# Fitting a nanobody to a DUF2218 surface

Let's begin with the surface that the binder covered. Our target was a DUF2218 domain-containing protein from Acidisoma, and the site lay mostly on helices and loops, where arginines and histidines mingled with phenylalanines. It offered a nanobody both positive charge and places to pack.

Here is the target: MTETVLTIAAGAEARWPTAMPARYMGQLCKHFAHRLRVTLNEKDGSIDFDTGRCVLQAESDVLVMRVEAVSEAELPRLQRVVLSHLQRFAFREMTEADLAAIAWVKA

And here is the starting nanobody: QLQLVESGGGLVQAGGSLRLSCTASGSTYSMGWFRQGPGKEREFVAYIDWDGSDTYYADSVKGRFTISRDNAKNTLYLQMNSLKSEDTAVYYCAADENVESDELVWGKGTRVTVSS

The predicted pose of the binder on its target:
């Protein structure tokens, strides 16, 4: 199998307050692990997309999500992939309004 | 483009059962059911991953509803038991077209009415 090396040209980070950051990180990683390369430890994880990656950190009361993409054009799509799946697992805590209010800070 | 067609909705008495189906025009990754009751926002009901190994349910339906899928038929199911009047809603099938989908594809919905 040939390992693919991605050249990252764009990235952004979001911080989402939650009492259960490690649980949501685990759910996200498990969901994607069926088809994508995923790493998962107690306090961090990663998901390798075809055109980027998501790096996750489970801090005390915050889930930190960094999305990195091969282009500025791909960044918003990968952000939507990550957030739409997070909201499905966090439906008890995250309304559509909460989802729309998540701020991405460019890196 | 991926198309999703729901069926199986209808009128049922409280305590009854109903089975919804959703046929996809092609392969999908994850799939789910949502519903919108009268005067309410659309809400999550149930979700299933691509191979059926993981399922998730809203608390209001857990224990009463069962989501399943048959990938050979590109069909998603929702078995609804012990129906209550608050389950009255239009039920929507939704799917990710592939593993990196950024938006769900939606069906047009099927109406379920639970009478007391």
């Amino acid at each position: 199998m040939t390992e693919t090396v991605l050249t990252i040209a764009a990235g952004a980070e979001a911080r989402w307050p939650t009492a259960m950051p490690a649980r949501y990180m685990g759910q996200l990683c498990k969901h994607f692990a069926h088809r994508l390369r995923v790493t998962l430890n107690e306090k961090d994880g990663s998901i390798d997309f075809d055109t980027g990656r998501c790096v996750l950190q489970a801090e005390s009361d915050v889930l930190v999500m960094r999305v990195e993409a091969v282009s500025e054009a791909e960044l918003p799509r990968l952000q939507r992939v990550v957030l739409s799946h997070l909201q499905r697992f966090a439906f008890r805590e995250m309304t559509e309004a909460d989802l729309a209010a998540i701020a991405w800070v460019k890196a | 483009q991926l198309q999703l067609v729901e069926s199986g909705g209808g009128l049922v008495q409280a305590g009854g059962s109903l089975r919804l189906s959703c046929t996809a025009s092609g392969s999908t990754y994850s799939m789910g059911w949502f519903r919108q009751g009268p005067g309410k926002e659309r809400e999550f009901v149930a979700y299933i991953d691509w191979d059926g190994s993981d399922t998730y349910y809203a608390d209001s339906v857990k224990g009463r509803f069962t989501i399943s899928r048959d990938n050979a038929k590109n069909t998603l199911y929702l078995q609804m038991n012990s129906l209550k009047s608050e389950d009255t809603a239009v039920y929507y099938c939704a799917a990710d077209e592939n593993v990196e989908s950024d938006e769900l594809v939606w069906g047009k919905g099927t109406r379920v009415t639970v009478s007391s």

Every structure and outcome here came from computed predictions, with no affinity ever measured. Numbering runs sequentially along each chain, without an antibody scheme. In each trial, a script made swaps in the best design so far, which I'll call the template.

## Trial 1: W50R and D51N

The binder's W50 rested against target H34 and R35, while its neighbor D51 only grazed H34. When W50R with D51N was set against the template, the predicted advantage in binding went to the template.

The variant could not be placed confidently. An arginine facing the target's R35 may have been repelled, though either swap could have done the damage.

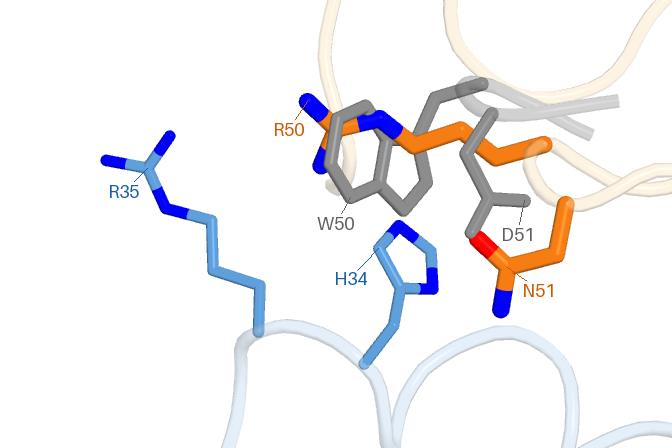
W50R and D51N beside target H34 and R35, with old side chains gray, new ones orange and target residues blue. Each close-up shows one of several predicted models, with close polar atoms joined by dashes; the discussion ignores those that don't recur across predictions.

## Trial 2: D54S

The binder's D54 formed a salt bridge with target K30. Introducing D54S left predicted affinity about where it was, so the template stayed.

Serine hardly reached K30, while binder Y47 gained a hydrogen bond to target R88. Perhaps the bridge was worth little, as exposed ones often are, or the new bond compensated.

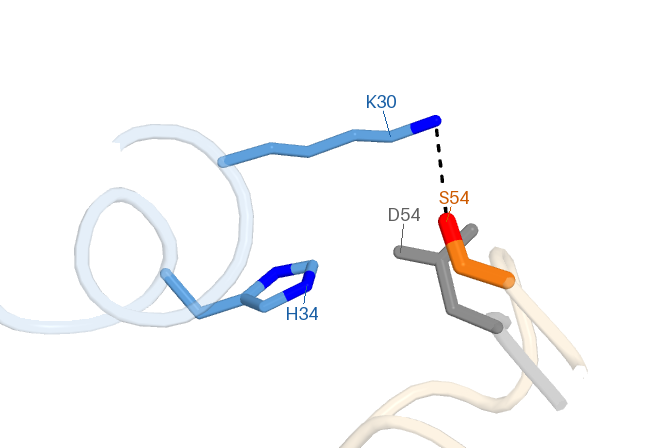
D54S near target K30 and H34.

## Trial 3: Y47H and S101R

The binder's Y47 hydrogen-bonded to target H31 and leaned on R88, and its S101 brushed target V81 and H85. The variant's computed affinity appeared lower than the template's.

No reliable pose emerged. Histidine may have fallen short of tyrosine's reach, or the added arginine may have suited this positive surface poorly.

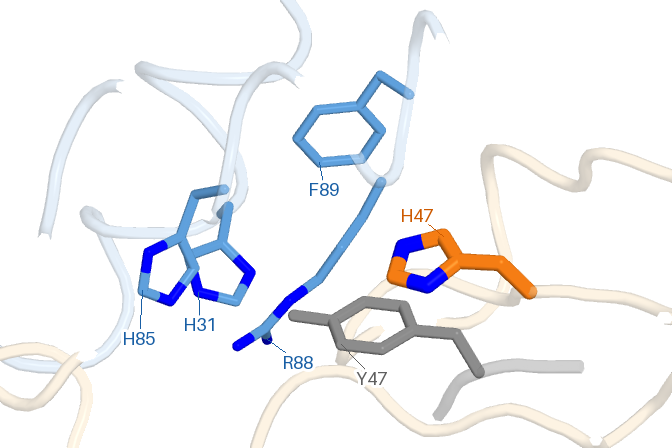
Y47H among target H31, H85, R88 and F89.

## Trial 4: D96S

Here the binder's D96, salt-bridged to target R88, became serine. Between variant and template, predicted binding favored the template.

There was no trustworthy structure to inspect, but this swap came alone. A small, neutral serine cannot form a salt bridge, so the pairing with R88 probably mattered more than the one with target K30.

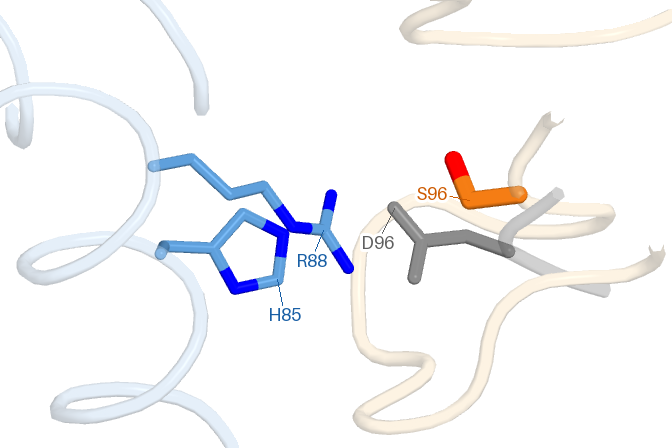
D96S beside target H85 and R88.

## Trial 5: Y29I

The binder's Y29 hydrogen-bonded to the backbone of target H31 and lay against H31 and R35. Putting isoleucine there kept modelled affinity roughly unchanged, and the swap was not retained.

Isoleucine touched target H31 and H34. Elsewhere, binder W50 gained a hydrogen bond to target K30's backbone, binder D51 a salt bridge to that lysine, and binder Y56 contact with target Q27. These adjustments may have offset the missing tyrosine.

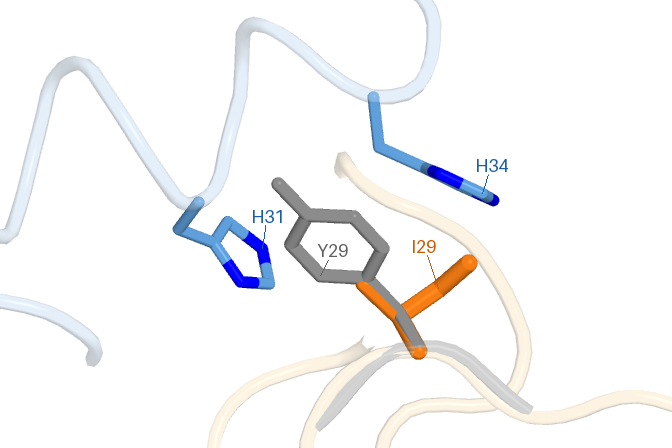
Y29I near target H31 and H34, with the old binder laid onto the new pose.

## Trial 6: Y29A and V99I

That same tyrosine, beside target H31 and R35, now became alanine. The binder's V99, nestled among target F32, R35 and L36, became isoleucine. Expected affinity seemed lower than the template's.

The placement was uncertain. Alanine may have given up too much packing, or isoleucine's extra carbon may have crowded the valine's niche.

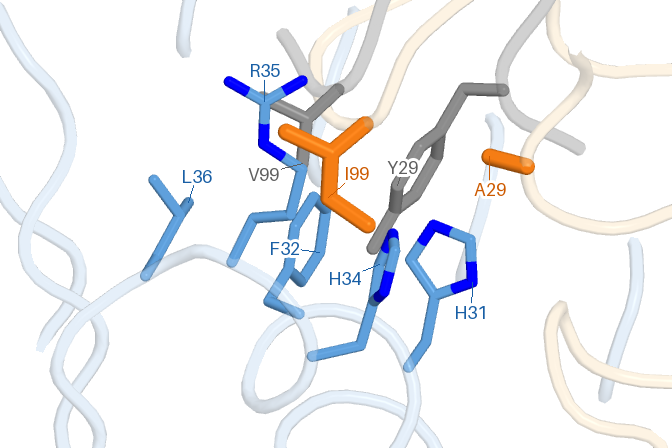
V99I and Y29A with target H31, F32, H34, R35 and L36.

## Trial 7: D54W and E100R

The binder's D54 paired with target K30. Its E100 touched target F49, hydrogen-bonded to target D50's backbone, and held R77 through a salt bridge and a backbone hydrogen bond. Against this double swap, the template had the advantage in predicted binding.

No dependable pose was found. Turning R77's acidic partner into another arginine was a plausible cause, although the bulky tryptophan could have contributed.

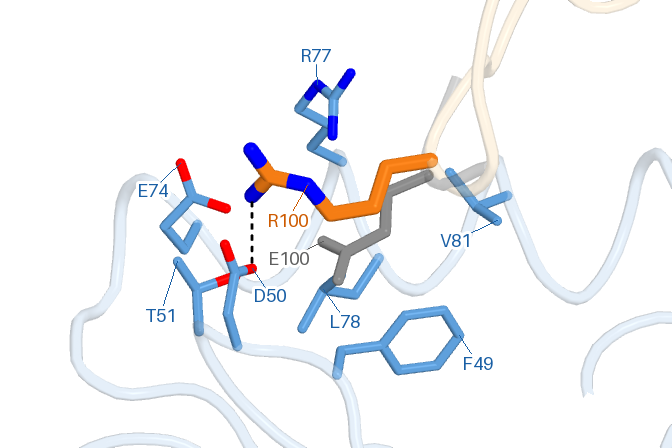
E100R amid target residues including F49, D50 and R77.

## Trial 8: Y29D and D96E

Recall that binder Y29 lay on target H31 and R35, and binder D96 paired with target R88. Introducing Y29D and D96E raised predicted affinity, and this variant became the template.

The new D29 hydrogen-bonded to target H34. E96 kept the salt bridge, packed against target H85 and R88, and hydrogen-bonded to H85. Binder Y56 also bonded to target Q27, and binder V99 reached target H31. Glutamate's longer reach plausibly helped, but we can't credit either swap alone.

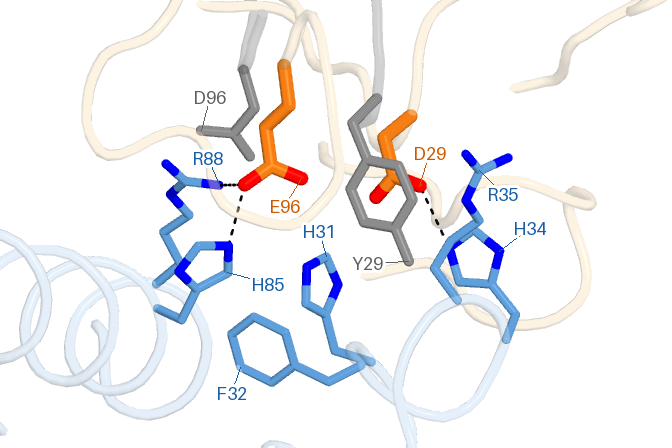
D96E and Y29D among target residues including H31, H34, H85 and R88.

## Trial 9: E96L

Next, the binder's E96, engaged with target H85 and R88, became leucine. Computed affinity came out far below the template's.

The complex could not be modelled with confidence. Leucine offered comparable bulk but no charge or side-chain hydrogen bonding. Together with the earlier serine, it suggested that this position needed an acid.

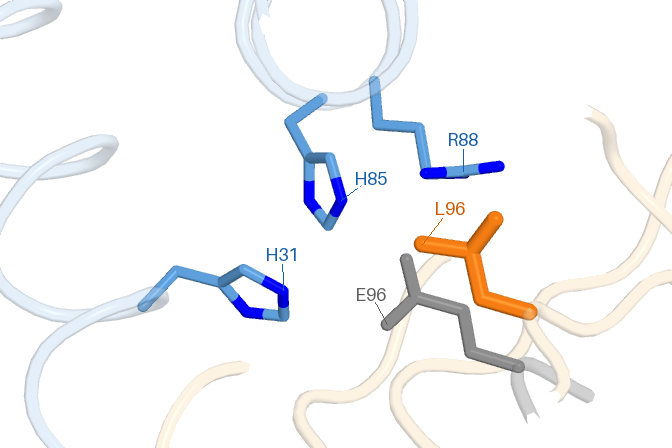
E96L near target H31, H85 and R88.

## Trial 10: E100D

The binder's E100 held target R77 and touched L36 and F49. It also bonded to target D50's backbone, close to that residue's own negative charge. Comparing E100D with the template, predicted binding favored the variant, which took over as template.

Aspartate kept the links to F49 and R77 but lost those to L36 and D50. Binder V99 gained backbone hydrogen bonds to target H31 and H85, while binder Y56 lost its bond to target Q27. The shorter acid probably eased repulsion and let the loop settle differently.

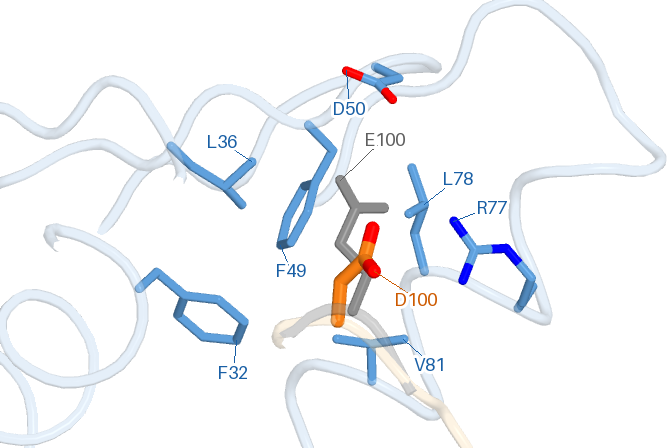
E100D among target residues including L36, F49, D50 and R77.

## Trial 11: Y47D and W50L

By now, binder Y47 lay against target R88 and hydrogen-bonded to it, while binder W50 rested on target H34. Introducing Y47D and W50L sharply lowered predicted affinity.

No convincing pose remained. Both swaps removed aromatic rings, so lost packing was a reasonable suspect. Simply adding an acid near an arginine was evidently not enough.

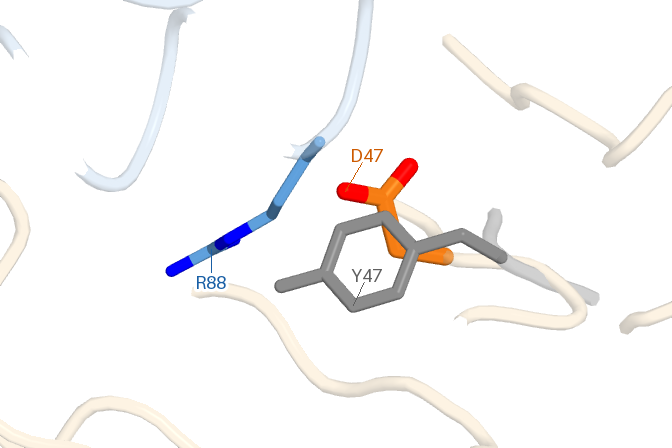
Y47D beside target R88.

## Trial 12: S30D, Y47F and N98R

The binder's S30 skimmed target H31 and R88, its Y47 packed and bonded with R88, and its N98 had no consistent partner. The triple variant's modelled affinity appeared higher than the template's, and all three swaps were carried forward.

Binder D30 hydrogen-bonded to H31 and salt-bridged R88, while F47 kept the packing without the hydroxyl's bond. Binder R98 sat near target R77, a like-charge encounter that did not explain a gain. The new acid was an appealing explanation, but it was never tested alone.

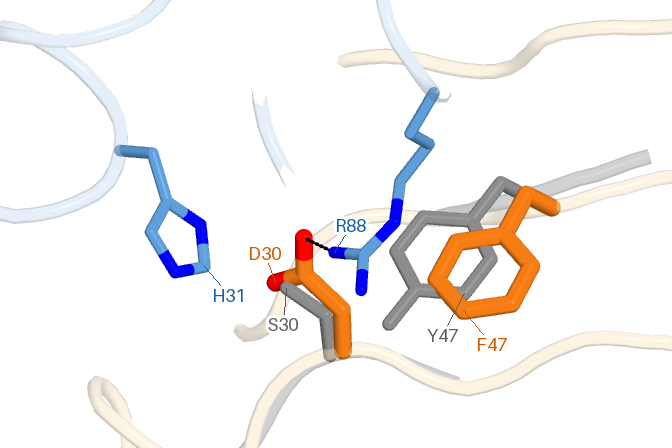
S30D and Y47F with target H31 and R88.

## Trial 13: F47Y, D100E and L104F

The binder's F47 leaned on target R88, which its L104 scarcely reached, and its D100 held target F49 and R77. Against these swaps, the template had a large advantage in predicted binding.

Both new rings packed against R88, but E100 kept only F49, losing the salt bridge and backbone bond to R77. That loss fitted the earlier preference for aspartate, though the other swaps may have shared the blame.

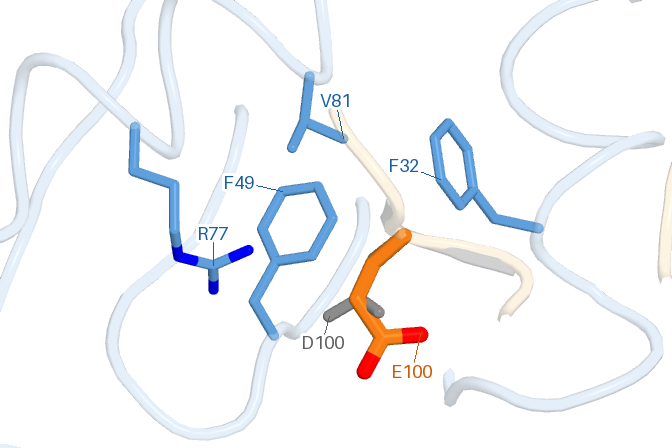
D100E with target F32, F49, R77 and V81.

## Trial 14: W50G

The binder's W50 lay against target H34. Replacing it with glycine greatly reduced expected affinity.

Glycine made no lasting target contact. Binder K62 also lost its like-charge encounter with target R92, which brought no rescue. The ring probably supplied important packing, and glycine may have loosened the binder's loop as well.

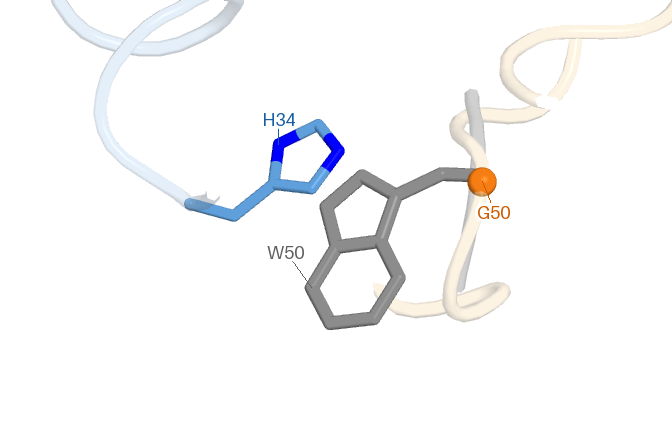
W50G beside target H34.

## Trial 15: F47Y and V99I

Binder F47 rested on target R88. Binder V99 sat among target H31, F32, R35 and L36, with a backbone hydrogen bond to H31. With both swapped, computed affinity looked far lower than the template's.

Tyrosine added a hydrogen bond to R88. Isoleucine additionally touched target H34 but lost the backbone bond, and binder D102 lost contact with target V81. Since earlier templates had accommodated tyrosine, crowding by isoleucine seemed the likelier cause, although V99I was never isolated.

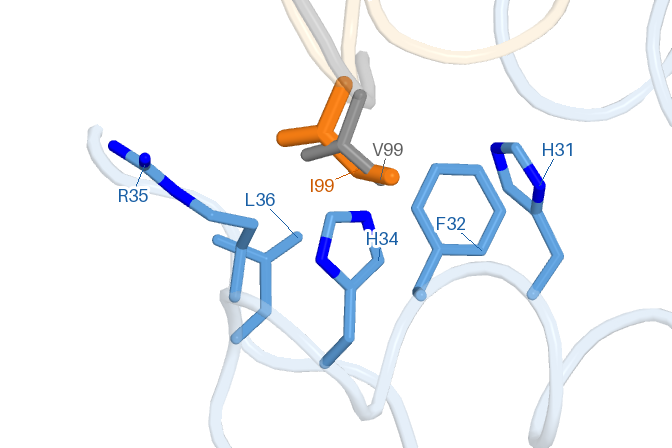
V99I among target H31, F32, H34, R35 and L36.

## Trial 16: W50Y, Y56M and D102F

Binder W50 touched target H34, and binder Y56 touched target F89 and F91. The binder's D102 lay along target R77, R80 and V81, salt-bridging R80. In predicted binding, variant and template roughly tied, so the template stayed.

Tyrosine kept the H34 contact, and methionine kept both phenylalanines while reaching target R88. F102 preserved the packing without the bridge, and binder D100 lost its backbone bond to R77. Packing may have sufficed at these positions, or gains and losses may have cancelled.

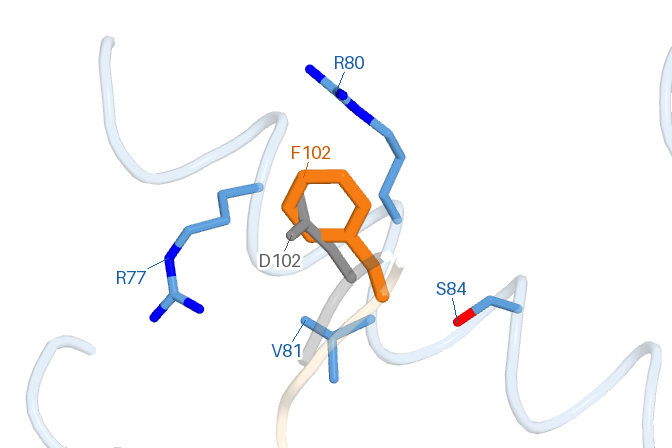
D102F beside target R77, R80, V81 and S84.

## What this target wanted

The best design was the one from trial 12, carrying Y29D, S30D, Y47F, D96E, N98R and E100D. Its predicted binding was far better than the starting nanobody's, and its interface was modelled confidently.

Here is its sequence: QLQLVESGGGLVQAGGSLRLSCTASGSTDDMGWFRQGPGKEREFVAFIDWDGSDTYYADSVKGRFTISRDNAKNTLYLQMNSLKSEDTAVYYCAAEERVDSDELVWGKGTRVTVSS

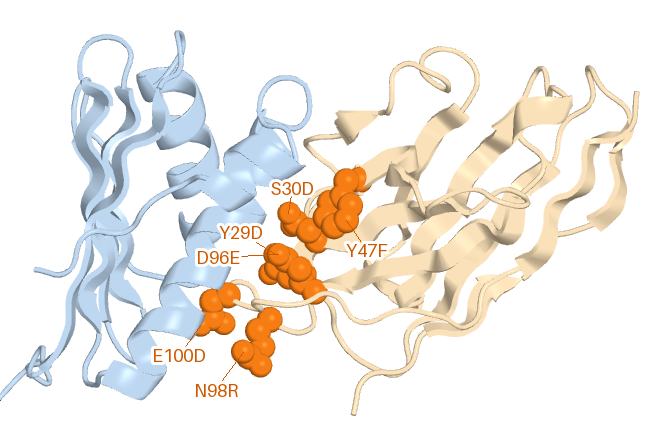
The whole final complex, with the target pale blue, the binder pale orange and side chains that differ from the start as orange spheres.

So what should you take away? The predictions favored well-placed acids of suitable length. The clearest cases were an acid at binder position 96, where glutamate reached target H85 and R88, and the shorter aspartate at 100, facing target R77. Aspartates at binder positions 29 and 30 also belonged to improved designs, though only alongside other swaps.

They also favored an aromatic ring at binder position 50 against target H34 and, less certainly, phenylalanine at 47 against target R88 and valine at 99 beside target F32 and L36. Binder positions 29 and 54 looked more forgiving, as did 56 and 102 when changed in combination.

They argued against removing the acid at binder position 96 or stripping away the ring at 50. More tentatively, they discouraged enlarging the valine at 99, or putting arginine at 50 or 100, where the target already presented arginines of its own.